# A helical minibinder against a Thermus HAMP domain-containing protein

The starting design is a 91-residue minibinder that lays two helices along a helical target, a HAMP domain-containing protein from Thermus. Nonpolar side chains meet in the middle, with salt bridges along the edges. The structures and binding outcomes here all come from a prediction model and are not measurements.

Target sequence: MRRTRKHLEEMAQAARALALYAEDLHALLSERPLEAERVAREVEEAVGELRGLVSRLYALEARLKAPYEDNSAAALRELFGEV

Starting binder sequence: SEEAVKAIQEQIQEAAEGLRDLLEQERRAARGKGGKGKPVSYDDVLSVLQSSISILKAVDDAFDAAKAASDDDDDDDDGALPSSLVRAALQ

Co-folded model of the target and the binder:
Amino acid sequence: MRRTRKHLEEMAQAARALALYAEDLHALLSERPLEAERVAREVEEAVGELRGLVSRLYALEARLKAPYEDNSAAALRELFGEV
Amino acid sequence: SEEAVKAIQEQIQEAAEGLRDLLEQERRAARGKGGKGKPVSYDDVLSVLQSSISILKAVDDAFDAAKAASDDDDDDDDGALPSSLVRAALQ
């Protein structure tokens, strides 16, 4: 249990780094001139999708670490800690 | 299992390192140091982002499956999440 919790924290930290790098890169690419107008939109959409997925991962990590009454969190722990 | 979590963490970490390398390449080009840094290719950025999205979608699908399995009597609101719908309703 404690090892699974630690591995979940490491996963969330990696996902946070992934999202932060993607946002910083998107910001720098957005400063480029007009040559990137179409591709910049595609990058923006991909970064947005990635951010949403990372946000959901953080929310799930928080639920899995909280001791409590949430049966959904218990099932998620069984999936990632047992299966 | 522990092994599955470690494998996923390593894949996410590799994707994060790929984006970090692209970020540093673009920062180097932006510094204007003799113009030696090459601008990052948008195709490379999209490729890494799409790979990252695939990894995280697989994790998200596993969580959704686990939530569905836990929904016998437990009908909590945060489950199946229509978070995009909730966000839209709040805006």
């Amino acid at each position: 249990m404690r090892r699974t919790r630690k591995h979940l924290e490491e996963m969330a930290q990696a996902a946070r780094a992934l999202a932060l790098y993607a946002e910083d890169l998107h910001a720098l690419l957005s400063e480029r001139p007009l040559e990137a107008e179409r591709v910049a939109r595609e990058v923006e959409e991909a970064v947005g999708e990635l951010r949403g997925l990372v946000s959901r991962l953080y929310a799930l990590e928080a639920r899995l670490k909280a001791p409590y009454e949430d049966n959904s969190a218990a099932a998620l722990r069984e999936l990632f800690g047992e299966v | 299992s522990e092994e599955a979590v470690k494998a996923i963490q390593e894949q996410i970490q590799e994707a994060a390192e790929g984006l970090r390398d692209l970020l540093e390449q673009e920062r180097r080009a932006a510094r204007g140091k003799g113009g030696k840094g090459k601008p990052v290719s948008y195709d490379d950025v999209l490729s890494v982002l799409q790979s990252s999205i695939s990894i995280l979608k697989a994790v998200d699908d596993a969580f959704d499956a686990a939530k569905a399995a836990s929904d016998d009597d437990d009908d909590d609101d945060d489950g199946a999440l229509p978070s995009s719908l909730v966000r839209a309703a709040l805006q």

## Helix 1 and the connecting loop

The first design mutates the binder from L to A at position 19, and predicted binding is sharply reduced. L19 rests against target L18 and A22 in the middle of helix 1. The model cannot place the variant confidently, but alanine probably leaves a hole in this nonpolar patch.

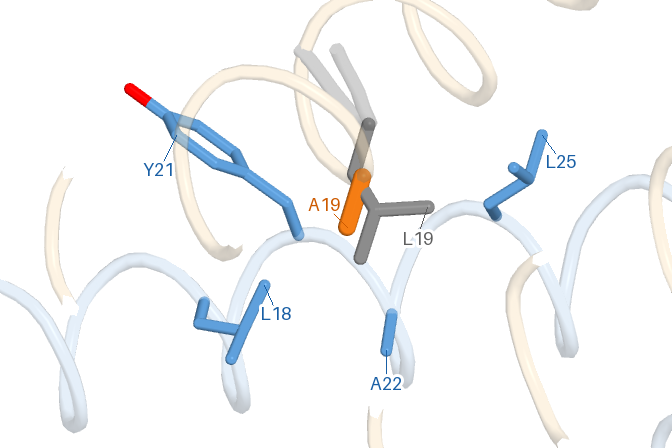
L to A at position 19, overlaid on the earlier pose near target L18, Y21, A22 and L25, with the old side chain gray, the new one orange and target residues blue. Here and below, any dashes link polar atoms that lie close in one sampled model; only those that persist from model to model count as bonds in the text.

With E to R at position 26, the design is predicted to bind far worse. E26 lies against target L25, L28 and L29 and forms a salt bridge with target R32. No reliable pose emerges, plausibly because the mutation turns that attraction into repulsion.

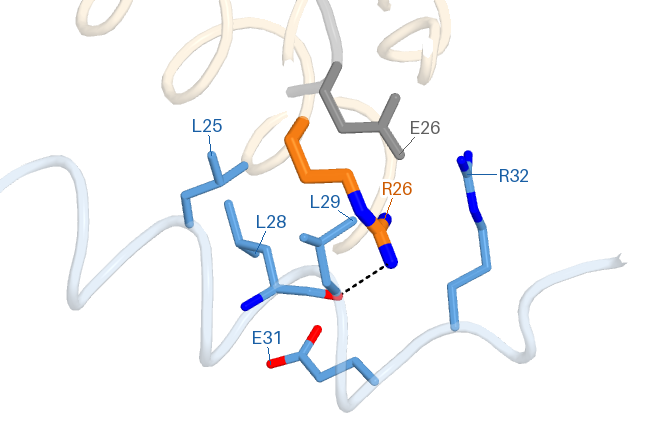
E to R at position 26, beside target L25, L28, L29, E31 and R32.

Mutating P to D at position 39 makes binding much less likely, by the model. This loop proline only grazes target R32, so contacts do not explain why the pose becomes uncertain. Its rigidity may help position binder V40, whose backbone hydrogen-bonds to that arginine.

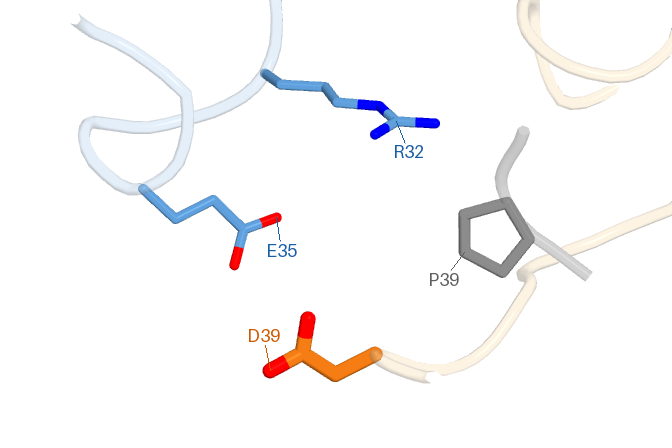
P to D at position 39, overlaid on the earlier pose near target R32 and E35.

## Across both helices

Pairing Q to E at position 13 with D to L at position 76 leaves predicted binding essentially unchanged. Either residue at 13 just brushes target A14, and loop position 76 makes no lasting contact. Binder Q9 gains a hydrogen bond to target E10, but the starting design remains the running best.

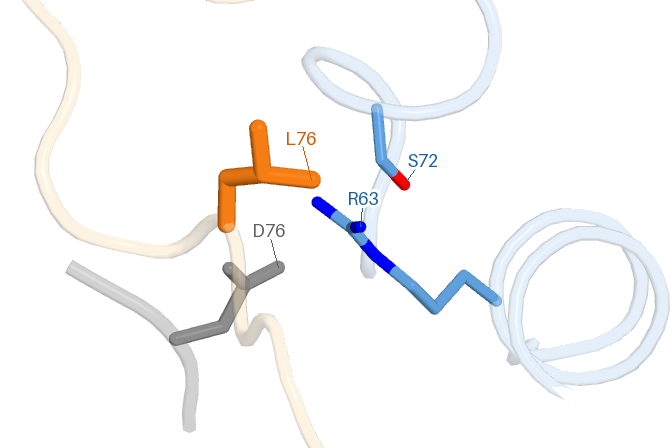
D to L at position 76, with the old binder overlaid on the new pose near target R63 and S72.

The next design combines L to F at position 23, Y to S at position 42 and I to M at position 53, and is predicted to bind much worse. Binder L23 covers target Y21, D24 and L25. On helix 2, Y42 meets target L29, R32, A36 and V39, while I53 meets target A46, E49, L50 and L53. Serine would give up much of the tyrosine's packing, but with three mutations and no dependable pose, the cause stays open.

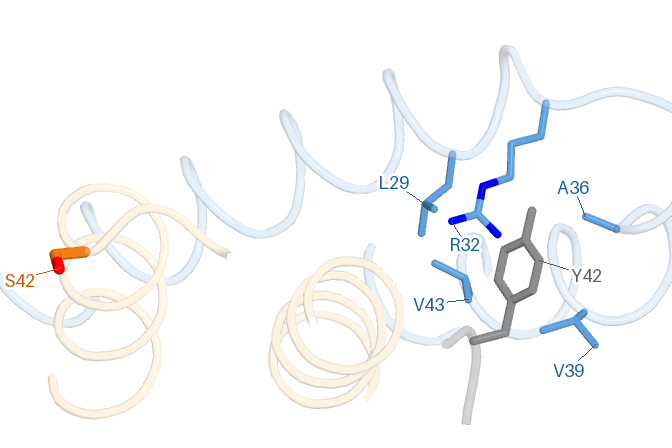
Y to S at position 42, overlaid on the earlier pose near target L29, R32, A36, V39 and V43.

Predicted binding is improved by Q to K at position 9, A to N at position 15 and D to Q at position 43. Binder K9 keeps the glutamine's packing against target E10 and M11, and adds a salt bridge to E10 and a hydrogen bond to target H7. Position 15 still only skims target L18, position 43 has no stable partner, and a few packing contacts disappear elsewhere. The lysine is the likeliest contributor, though it is not tested alone. All three mutations enter the running best.

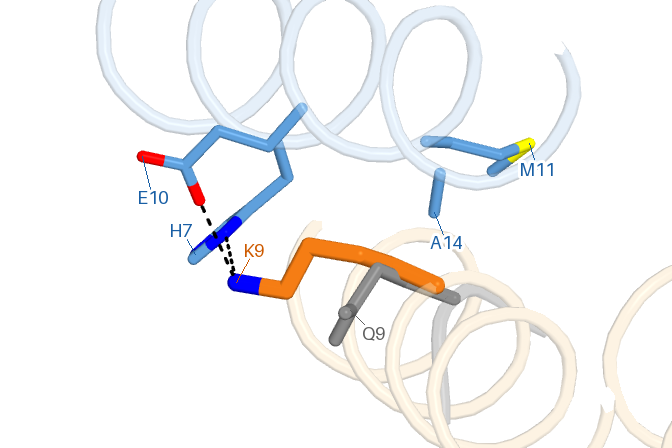
Q to K at position 9, beside target H7, E10, M11 and A14.

With R to H at position 27 and L to A at position 46, predicted binding is reduced. Binder position 27 trades a salt bridge with target D24 for contact with target L28. On helix 2, alanine no longer reaches target E42 and V43 as leucine does. Either loss could be responsible.

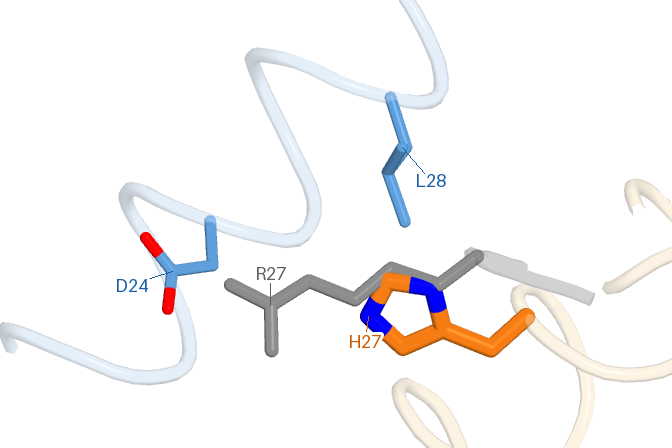
R to H at position 27, beside target D24 and L28.

A design carrying I to D at position 12, R to F at position 27 and I to N at position 53 is far less likely to bind, by the model, which finds no convincing pose. Binder I12 sits against target M11, A14 and A15, an unfavorable setting for a charge. Asparagine likewise puts a polar group near target L50 and L53, and phenylalanine cannot form the salt bridge to target D24. Their separate effects are unknown.

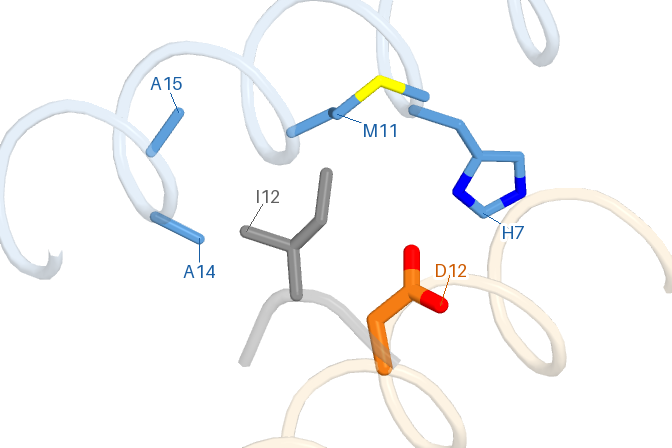
I to D at position 12, overlaid on the earlier pose near target H7, M11, A14 and A15.

Mutating F to G at position 63 gives a design predicted to bind better, and it becomes the running best. The phenylalanine, late in helix 2, leans on target L60, whereas glycine hardly reaches target L60, L76 or L79. Elsewhere, binder L19 gains contact with target L25, and binder D64 forms a salt bridge with target R56. Removing the ring may let the helices settle more closely.

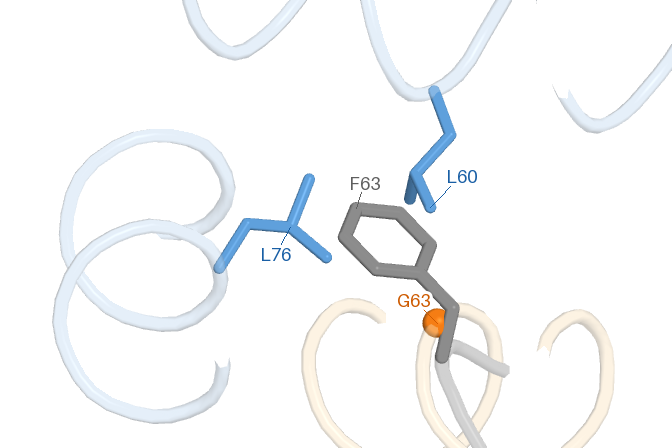
F to G at position 63, with the old binder overlaid on the new pose near target L60 and L76.

## The rim and the helix ends

Predicted binding holds about level with R to K at position 20 and A to R at position 30, and neither is kept. Lysine lies against target Y21 as arginine does. Where alanine has no regular contact, binder R30 hydrogen-bonds to the backbone of target L28 and pairs with target E31. It also approaches the positive target R32, which may offset those gains.

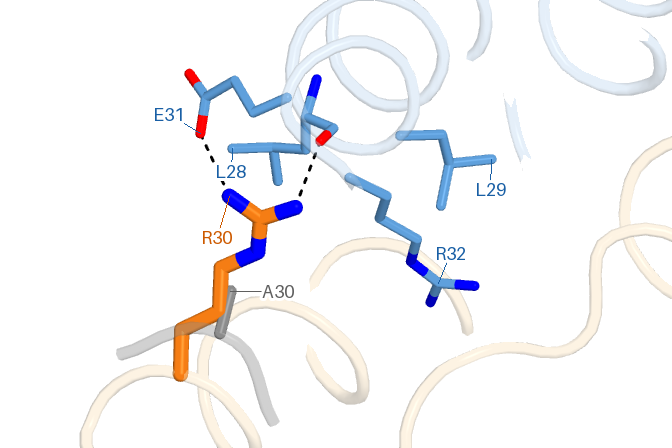
A to R at position 30, beside target L28, L29, E31 and R32.

Combining K to Q at position 67 with D to E at position 74 makes little difference to predicted binding. Binder K67 only grazes target S72, while glutamine hydrogen-bonds to target R63. Loop position 74 stays out of steady contact, and the running best stands.

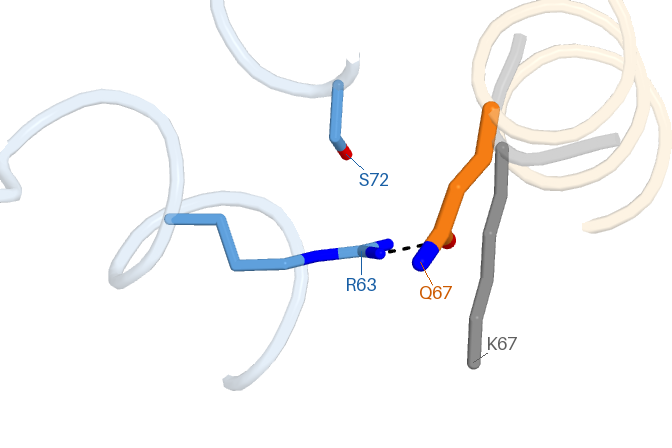
K to Q at position 67, near target R63 and S72.

With V to L at position 5 and A to R at position 30, the design is about as likely to bind, by the model. Leucine keeps the valine's contacts with target T4, H7 and L8, and exchanges target F80 for M11. Binder R30 again sits among target L28, E31 and R32, and binder E26 again loses contact with target L25. Neither mutation carries forward.

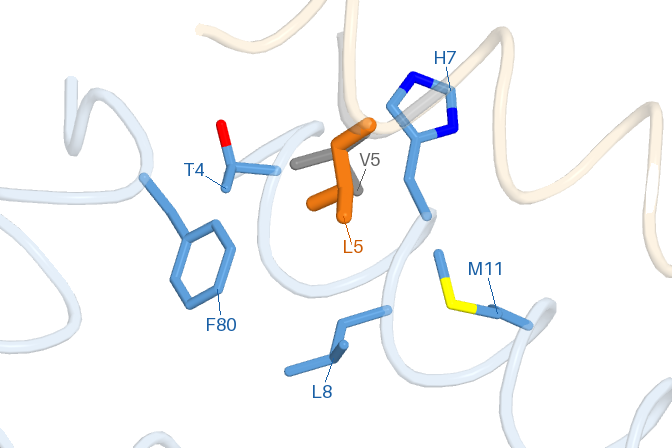
V to L at position 5, beside target T4, H7, L8, M11 and F80.

## The central face and its surroundings

Mutating R to H at position 20 and L to F at position 56 greatly reduces predicted binding. Histidine still meets target Y21. Phenylalanine keeps the leucine's contacts with target A15 and L53 and adds target L50, V54 and L57, but binder I53 loses its contact with target L53. The ring may crowd the core despite touching more of it, although the histidine cannot be ruled out.

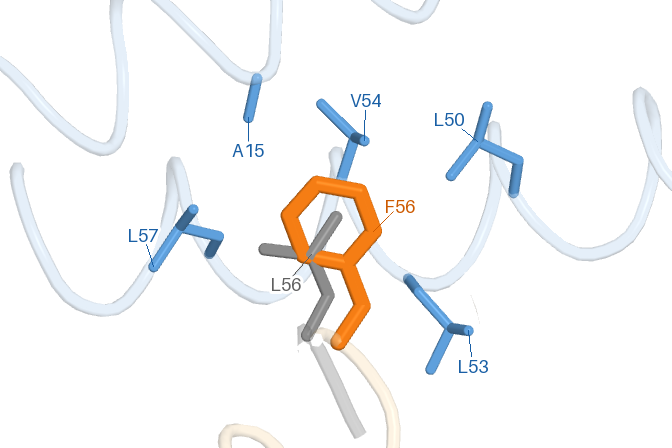
L to F at position 56, among target A15, L50, L53, V54 and L57.

The design with L to M at position 19 and S to E at position 47 is predicted to bind better, so both join the running best. Methionine retains target L18, Y21 and A22 but gives up L25, which binder V40 now reaches. Position 47 has no persistent contact either way. Binder Y42 gains a hydrogen bond to the backbone of target H26, while binder R27 loses its salt bridge to target D24. Methionine may supply the bulk alanine lacks while allowing a small repacking, but its effect is not isolated.

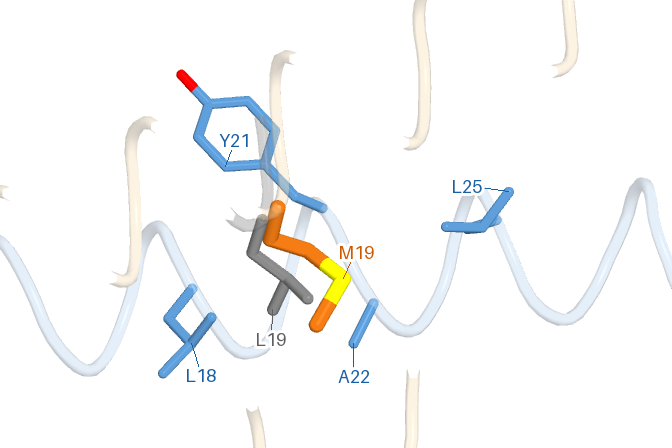
L to M at position 19, beside target L18, Y21, A22 and L25.

Together, R to K at position 20, D to E at position 74 and L to F at position 81 leave predicted binding much as it is. Lysine again preserves contact with target Y21, and neither loop position engages the target consistently. The running best stays in place.

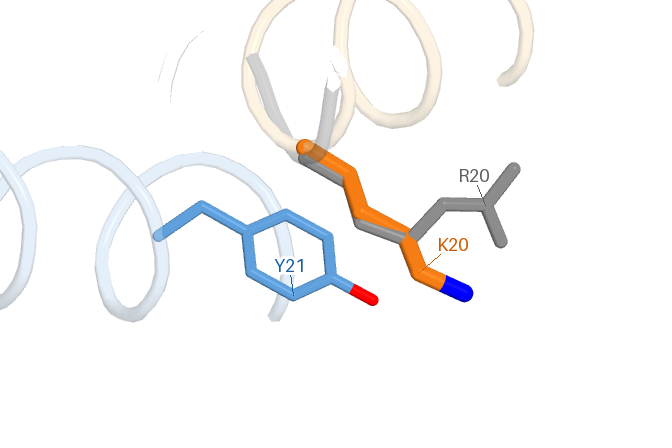
R to K at position 20, beside target Y21.

On its own, V to L at position 5 yields no clear change in predicted binding and is not kept. Leucine adds target M11 and F80 to the valine's contacts with T4, H7 and L8, and binder E2 gains hydrogen bonds to target H7 and F80. This end of helix 1 seems to accept either side chain.

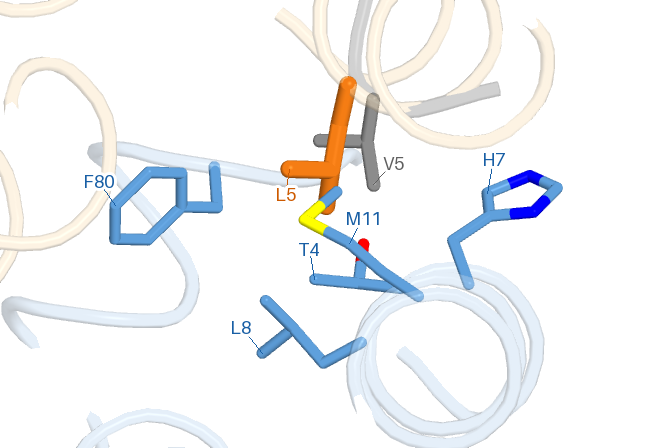
V to L at position 5, beside target T4, H7, L8, M11 and F80.

## The interface as a whole

The overall best design carries K9, N15, M19, Q43, E47 and G63. It is predicted to bind far better than the start, with a confidently modelled interface.

Final binder sequence: SEEAVKAIKEQIQENAEGMRDLLEQERRAARGKGGKGKPVSYQDVLEVLQSSISILKAVDDAGDAAKAASDDDDDDDDGALPSSLVRAALQ

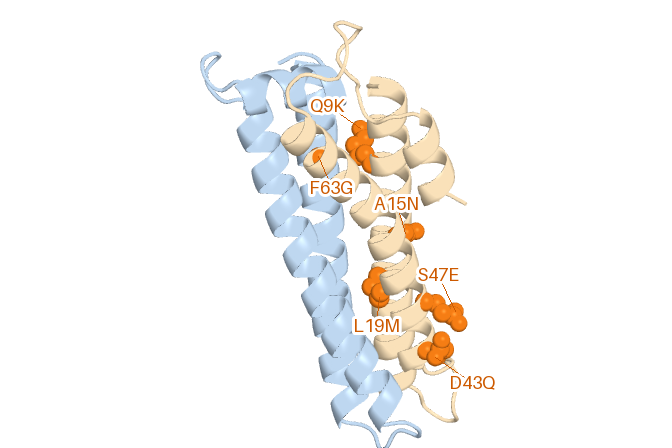
The final complex, with the target pale blue, the binder pale orange and side chains that differ from the start as orange spheres.

The predictions favor a continuous nonpolar face: binder I12, M19 and L23 on helix 1, and Y42, L46, I53 and L56 on helix 2. Single mutations support a sizeable side chain at binder position 19, proline over aspartate at 39, and glycine over phenylalanine at 63. Evidence for the rest of that face comes from contacts and combined mutations.

Around this face, the model favors complementary charge, most clearly binder E26 opposite target R32. Binder K9 pairs with target E10, K57 with target E49, and D60 and D64 with target R56. The predictions argue against a positive charge at binder position 26 and, less certainly, polar residues at 12 or 53, small ones at 42 or 46, and an aromatic ring at 56. Extra contacts from binder positions 5, 30 and 67 bring no clear predicted gain.